The binding site on this SH3 domain-containing protein from Bacillus poses a mixed chemical problem: a binder must cover aromatic side chains on the strands while satisfying polar groups on the neighbouring loops.

Target sequence: MKYIVIKSHVSNYPNPIRLEEGDVVKMIESYAGPENWENWMFCHEEKYNRKGWVPEQIIRKDMNGTGIIIKQYTAKELNVNIGERLIGLEELNEWVWCEGRDGEKGWVPKENLQKY

Starting minibinder, 94 residues: SLLIRQLEDLQENLRKSQRLLRAVENEMRRHAAGEPSGSDDEDDDGLFLGPFAPPAEYLDDDELAEARNFLIGKIAELERQIADVIRAIIRALQ

This is the structural model for those sequences.
């Protein structure tokens, strides 16, 4: 999907959680968002000491509050300015996983984007 | 009007970043005073900037310091960009 940025976005956190298939996380708290999609789970990945919200559909829940990640994921956000053209690769809730001008990828709020 | 849109956009991002910085600094203050995390504080009540920034109450002292430093840098850059847009608006009026 082709997008143009209509509102800028700058990352809100310097250490986004990054996960590969097979990674183990501790599940801390389920977040029931105000909207109509699958819940977020607040997780701690101990190898790099990263914390973040992870879509529950990519977690195979285990015993004792741990889970196994079944799909690559990162909470990395993409820094973008008004007028930049992006490629939307995947949509999750109200966020779009985008590829920017230099091949860098990251999440951008859907409301900051316009299809063209 | 693009310059005006850019200015309004940057000012909104600045306000959001300043509120997030206050939430982080409030949590750091609570840790230093031995107070419970997430104590009721009207300045940071209800702040949610999306699923990708952890709430300050889940961060330890080192993570809070890292988040604080990041936000200070972000605010400084936003302030520089705002000043640039204001100068461009002034030039456009001449």

All structures and outcomes here are computational predictions rather than measurements, and real binding may differ. Each design is compared with the baseline, the best sequence up to that point.

The first design mutates aspartate 9 to asparagine in the binder's first helix. The aspartate lies against target Lys7, Ser8 and Ile82 and hydrogen-bonds to Ser8. Predicted binding is unchanged. Asparagine keeps the Ser8 bonds, suggesting that they need no negative charge.

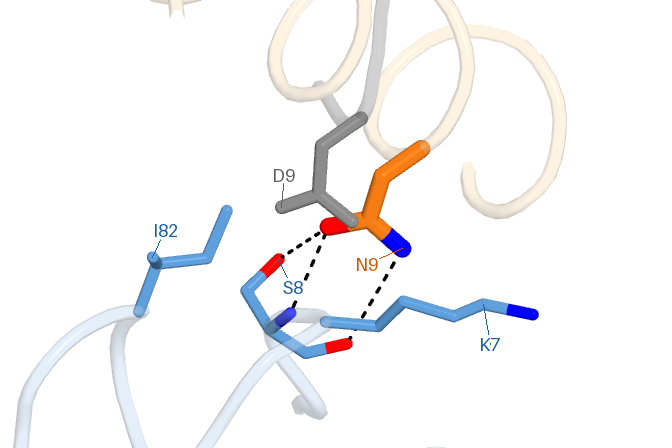
Aspartate 9 (gray) to asparagine (orange), with target Lys7, Ser8 and Ile82 (blue). These views use one predicted model apiece and draw its polar contacts as dashes; the description keeps to bonds found in a majority of the models.

In the same helix, arginine 5 to leucine replaces a side chain that hydrogen-bonds to the backbone of target Ile6. This leaves predicted binding about the same. Leucine only grazes target Ile82, so the bond appears dispensable.

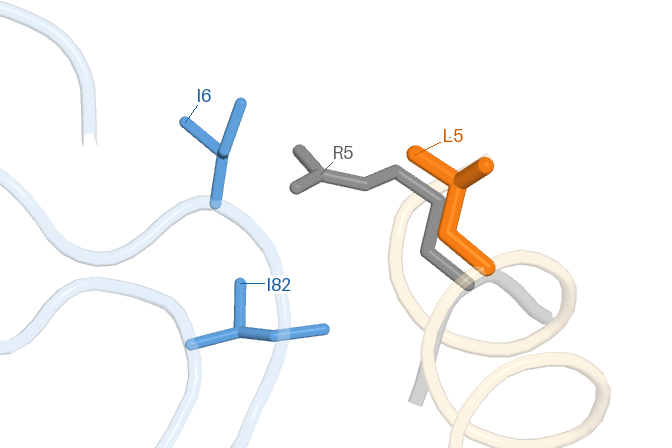
Arginine 5 to leucine, with target Ile6 and Ile82.

Phenylalanine 48 to alanine removes a ring in the binder's loop that rests on target Tyr31. Predicted binding holds level. Alanine finds no stable partner, implying that the ring contributes little in this arrangement.

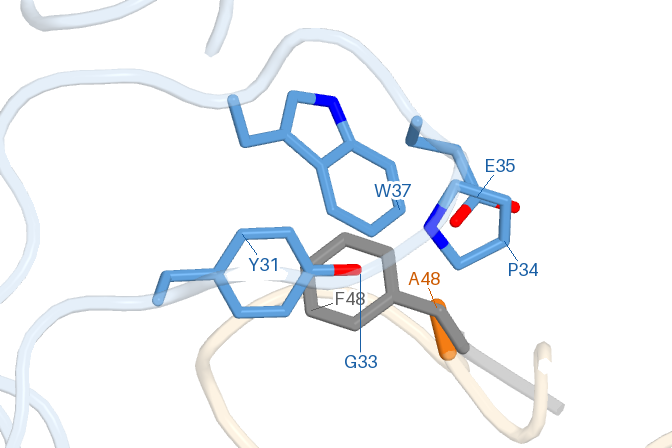
Phenylalanine 48 to alanine, near target Tyr31, Glu35 and Trp37.

Further along the loop, proline 54 to leucine alters a residue seated against target Tyr13 and Phe42. Predicted binding is reduced, and the starting sequence remains the baseline. Leucine reaches both rings, and the nearby binder backbone gains hydrogen bonds to target Trp53, but other loop residues lose contact with target Asn12 and Tyr13. Proline's rigidity probably maintains a loop shape that suits this surface.

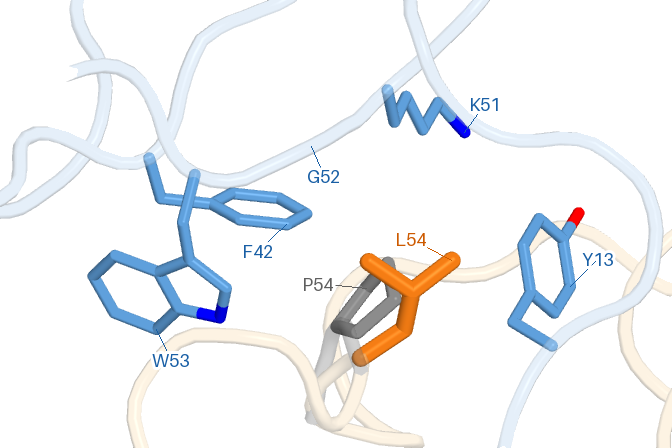
Proline 54 to leucine, with target Tyr13, Phe42 and Trp53.

In the binder's second helix, lysine 74 to arginine changes a residue that hydrogen-bonds to target Asn12 and the backbone of Val10 and Ser11. Predicted binding is improved, and this design becomes the baseline. Arginine still lies against Val10 and bonds to both the backbone and side chain of Ser11, which may suit its broad guanidinium group. Changes elsewhere may also matter: binder Ser17 and Glu63 gain bonds to target Asn12 and Asn49, respectively, while binder Asp9 loses some contacts.

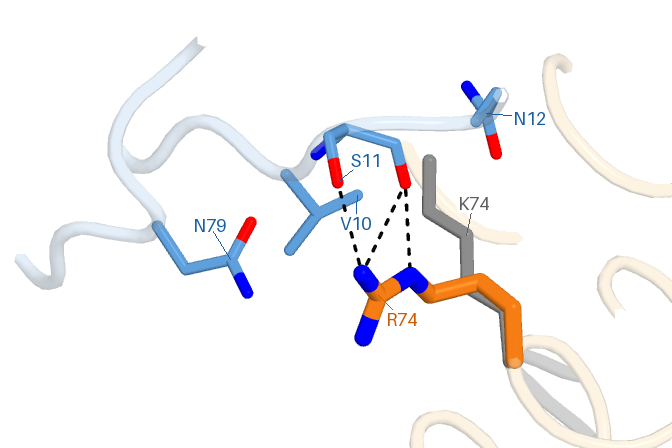
Lysine 74 to arginine, with target Val10, Ser11 and Asn12.

Leucine 49 to phenylalanine enlarges a binder loop residue that only brushes target Glu35. There is no appreciable change in predicted binding. The ring makes no persistent contact, so its added surface seems to go unused.

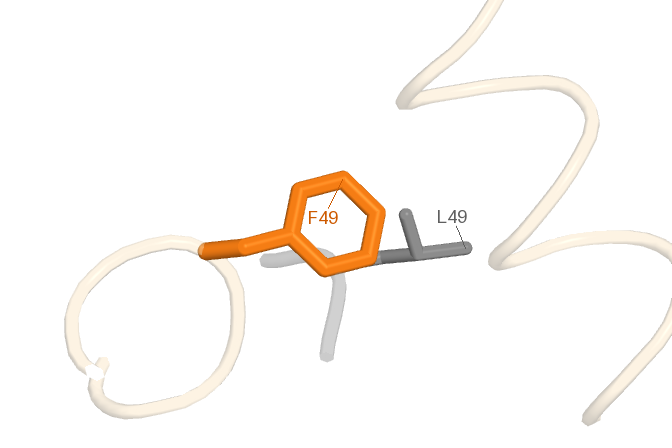
Leucine 49 to phenylalanine, with no target residue near enough to show.

Alanine 53 to serine adds a hydroxyl where the binder's loop lightly touches target Tyr13 and Trp53. Predicted binding is unchanged. Serine skims these residues as well as target Asn12 and Glu77, apparently without finding a firm partner.

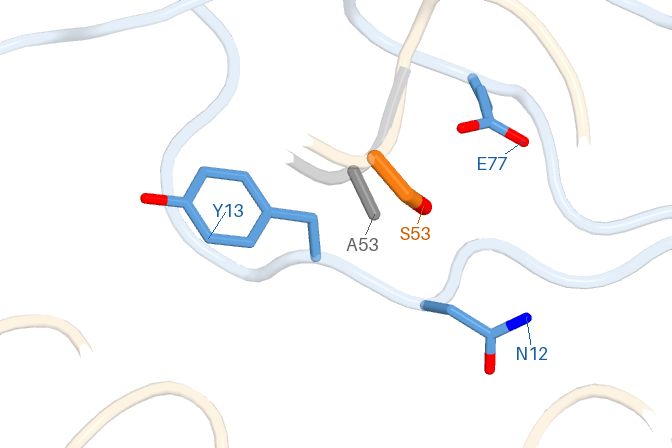
Alanine 53 to serine, with target Asn12, Tyr13 and Glu77.

At the same lightly engaged position, alanine 53 to threonine adds both a hydroxyl and a methyl branch. Predicted binding is improved, and the mutation is carried forward with Arg74. Threonine itself scarcely reaches target Tyr13 and Glu77, but binder Leu47 now settles against target Tyr31 and Trp37. Since serine gives no benefit, the branch may act by restricting the loop's conformation.

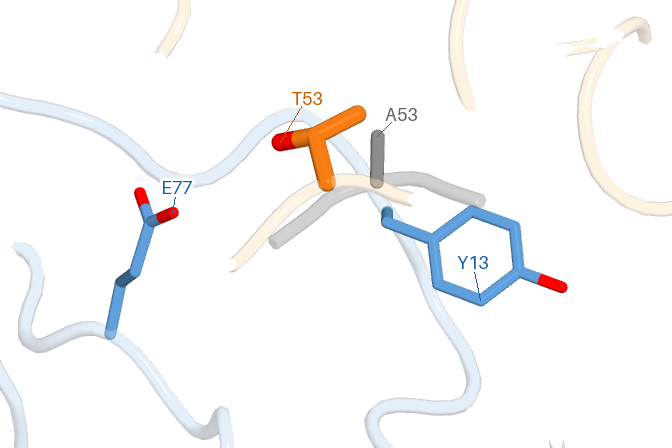
Alanine 53 to threonine, with target Tyr13 and Glu77.

Phenylalanine 52 to tyrosine modifies a binder loop residue lodged among target Trp40, Tyr73, Ala75, Glu77, Trp95 and Trp107. The design has reduced predicted binding and is set aside. Tyrosine keeps these contacts except Tyr73, while binder Leu47 leaves target Tyr31 and Trp37. The hydroxyl gains no hydrogen bond to the target, and accommodating the longer side chain may disturb the loop.

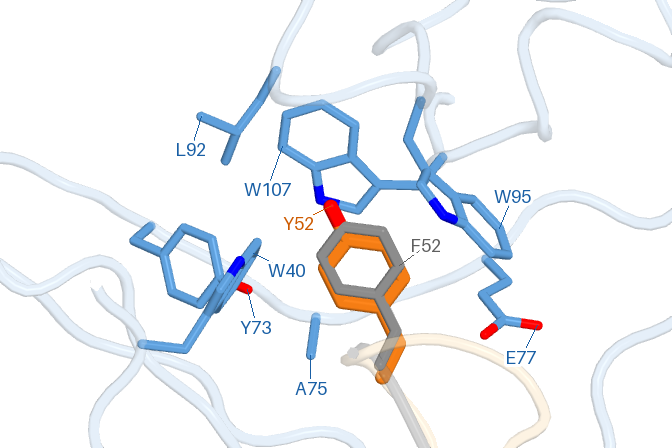
Phenylalanine 52 to tyrosine, among target Trp40, Tyr73, Glu77, Trp95 and Trp107.

Tyrosine 58 to methionine replaces a binder loop residue that rests on target Glu29 and Phe42, bonding to Glu29 and, through its backbone, to target Lys51. Predicted binding stays about the same. Methionine preserves the Phe42 contact and the backbone bond, suggesting that the Glu29 bond is optional.

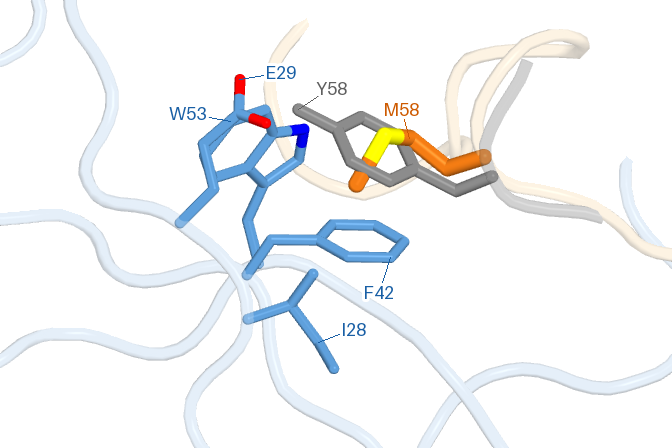
Tyrosine 58 to methionine, with target Ile28, Glu29 and Phe42.

In the binder's first helix, glutamine 6 to phenylalanine changes a residue in marginal contact with target Ile82. Predicted binding is unaffected. The ring lies against target Asn81, a polar neighbour that probably offers little hydrophobic burial.

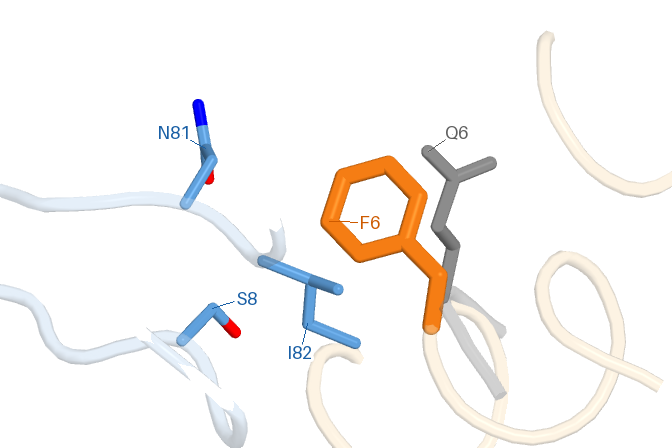
Glutamine 6 to phenylalanine, with target Ser8, Asn81 and Ile82.

Phenylalanine 52 to aspartate substitutes a small, charged side chain for the binder ring in the pocket lined by target Trp40, Trp95 and Trp107. Predicted binding is improved, and Asp52 joins Thr53 and Arg74 in the baseline. Aspartate sits away from the tryptophans, hydrogen-bonding to target Ser11 and touching target Pro16, Ala75 and Glu77. Its backbone also bonds to Glu77, although the two negative charges lie close. Binder Pro51 occupies the pocket, and binder Phe48 gains contact with target Tyr31, Trp40 and Trp53. The loop appears to reseat, keeping the aromatic surface covered while adding polar bonds that may outweigh the repulsion.

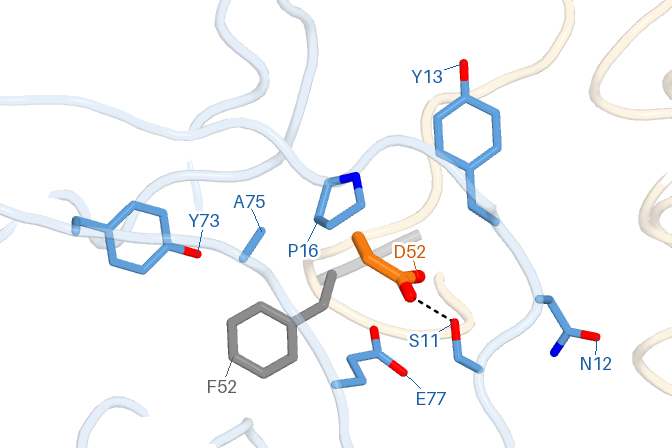
Phenylalanine 52 to aspartate, with target Ser11, Pro16, Ala75 and Glu77.

Leucine 49 to methionine alters a binder loop residue that, in this baseline, leans on target Asn12. Predicted binding is unchanged. Methionine makes only glancing contact with target His9, Glu77 and Trp95, consistent with a peripheral role.

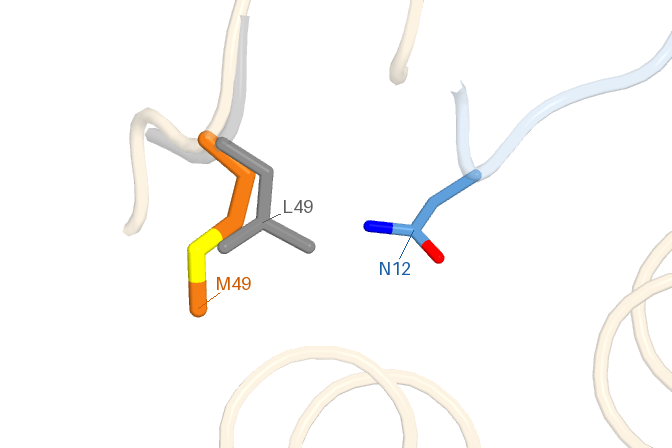
Leucine 49 to methionine, with target Asn12.

Tyrosine 58 to asparagine shortens a binder residue that now touches target Ile28 and Phe42 and bonds to target Glu29 and Lys51. The design roughly matches the baseline in predicted binding. Like methionine, asparagine retains the Phe42 contact and the backbone bond to Lys51, which may be all this position requires.

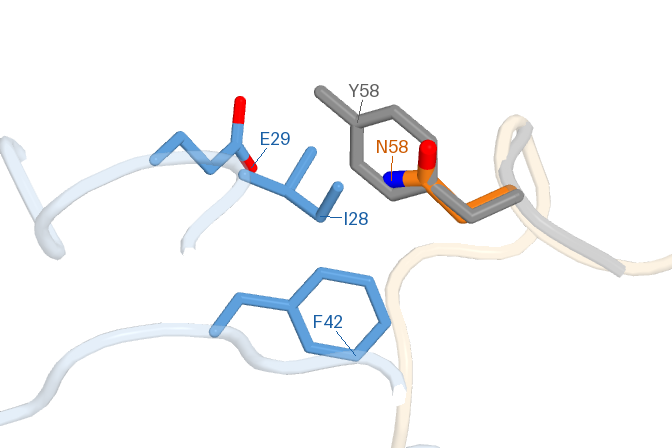
Tyrosine 58 to asparagine, with target Ile28, Glu29 and Phe42.

In the binder's second helix, glutamate 66 to aspartate trims a side chain that lies on target Pro14 and hydrogen-bonds to target Asn15. Predicted binding remains level. Aspartate hardly reaches either residue, so these interactions probably add little.

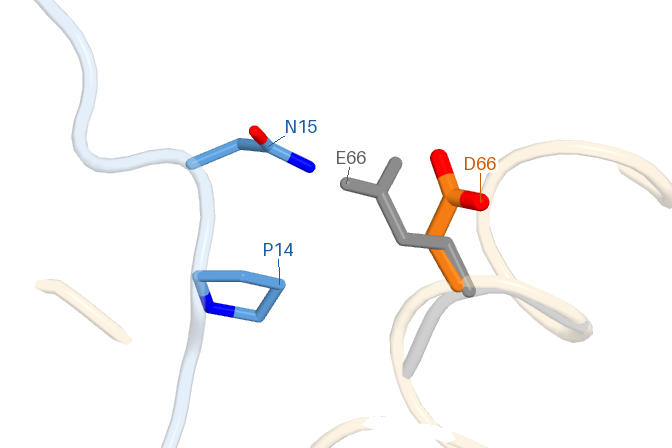
Glutamate 66 to aspartate, with target Pro14 and Asn15.

Leucine 71 to valine, in the same helix, shrinks a residue resting against target Asn12. Predicted binding is unchanged, and the baseline stands. Valine largely withdraws from Asn12, while binder Leu20 comes into contact with it and may compensate.

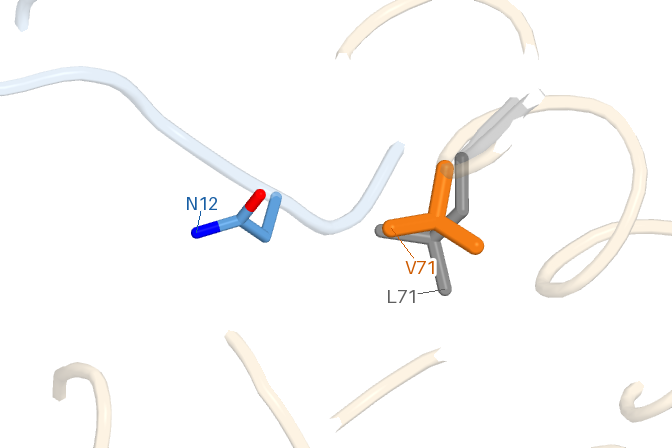
Leucine 71 to valine, with target Asn12.

The best design overall combines lysine 74 to arginine, alanine 53 to threonine and phenylalanine 52 to aspartate. Its predicted binding is greatly improved over the start, and its interface is modelled with confidence.

Final sequence: SLLIRQLEDLQENLRKSQRLLRAVENEMRRHAAGEPSGSDDEDDDGLFLGPDTPPAEYLDDDELAEARNFLIGRIAELERQIADVIRAIIRALQ

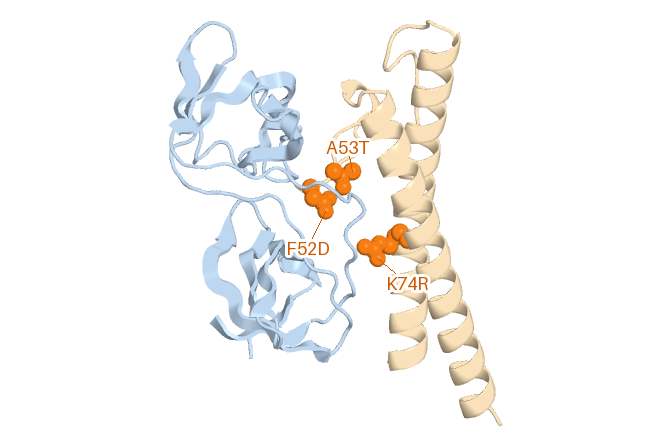
The final complex, with the target pale blue, the binder pale orange, and binder Asp52, Thr53 and Arg74 as orange spheres.

For this target, the predictions favor a proline-rich loop across the aromatic surface, with helices engaging the polar loops alongside. Binder Pro51 fills the pocket of target Trp40, Trp95 and Trp107, while binder Phe48, Pro54, Pro55 and Phe70 cover neighbouring rings. Of these, only Pro54 is shown to matter by substitution. The others are inferred from contacts, and Phe48 is dispensable in the starting arrangement. The preferred polar residues on the binder are aspartate at 52 and arginine at 74, both bonding to target Ser11, together with a branched threonine at 53.

Binder position 58 accepts varied side chains, all of which preserve contact with target Phe42 and the backbone bond to Lys51. The mutations tried at binder positions 5, 6, 9, 49, 66 and 71 make little difference. The predictions disfavor leucine in place of Pro54 and tyrosine at 52, both of which keep most local contacts but appear to unsettle the rest of the loop.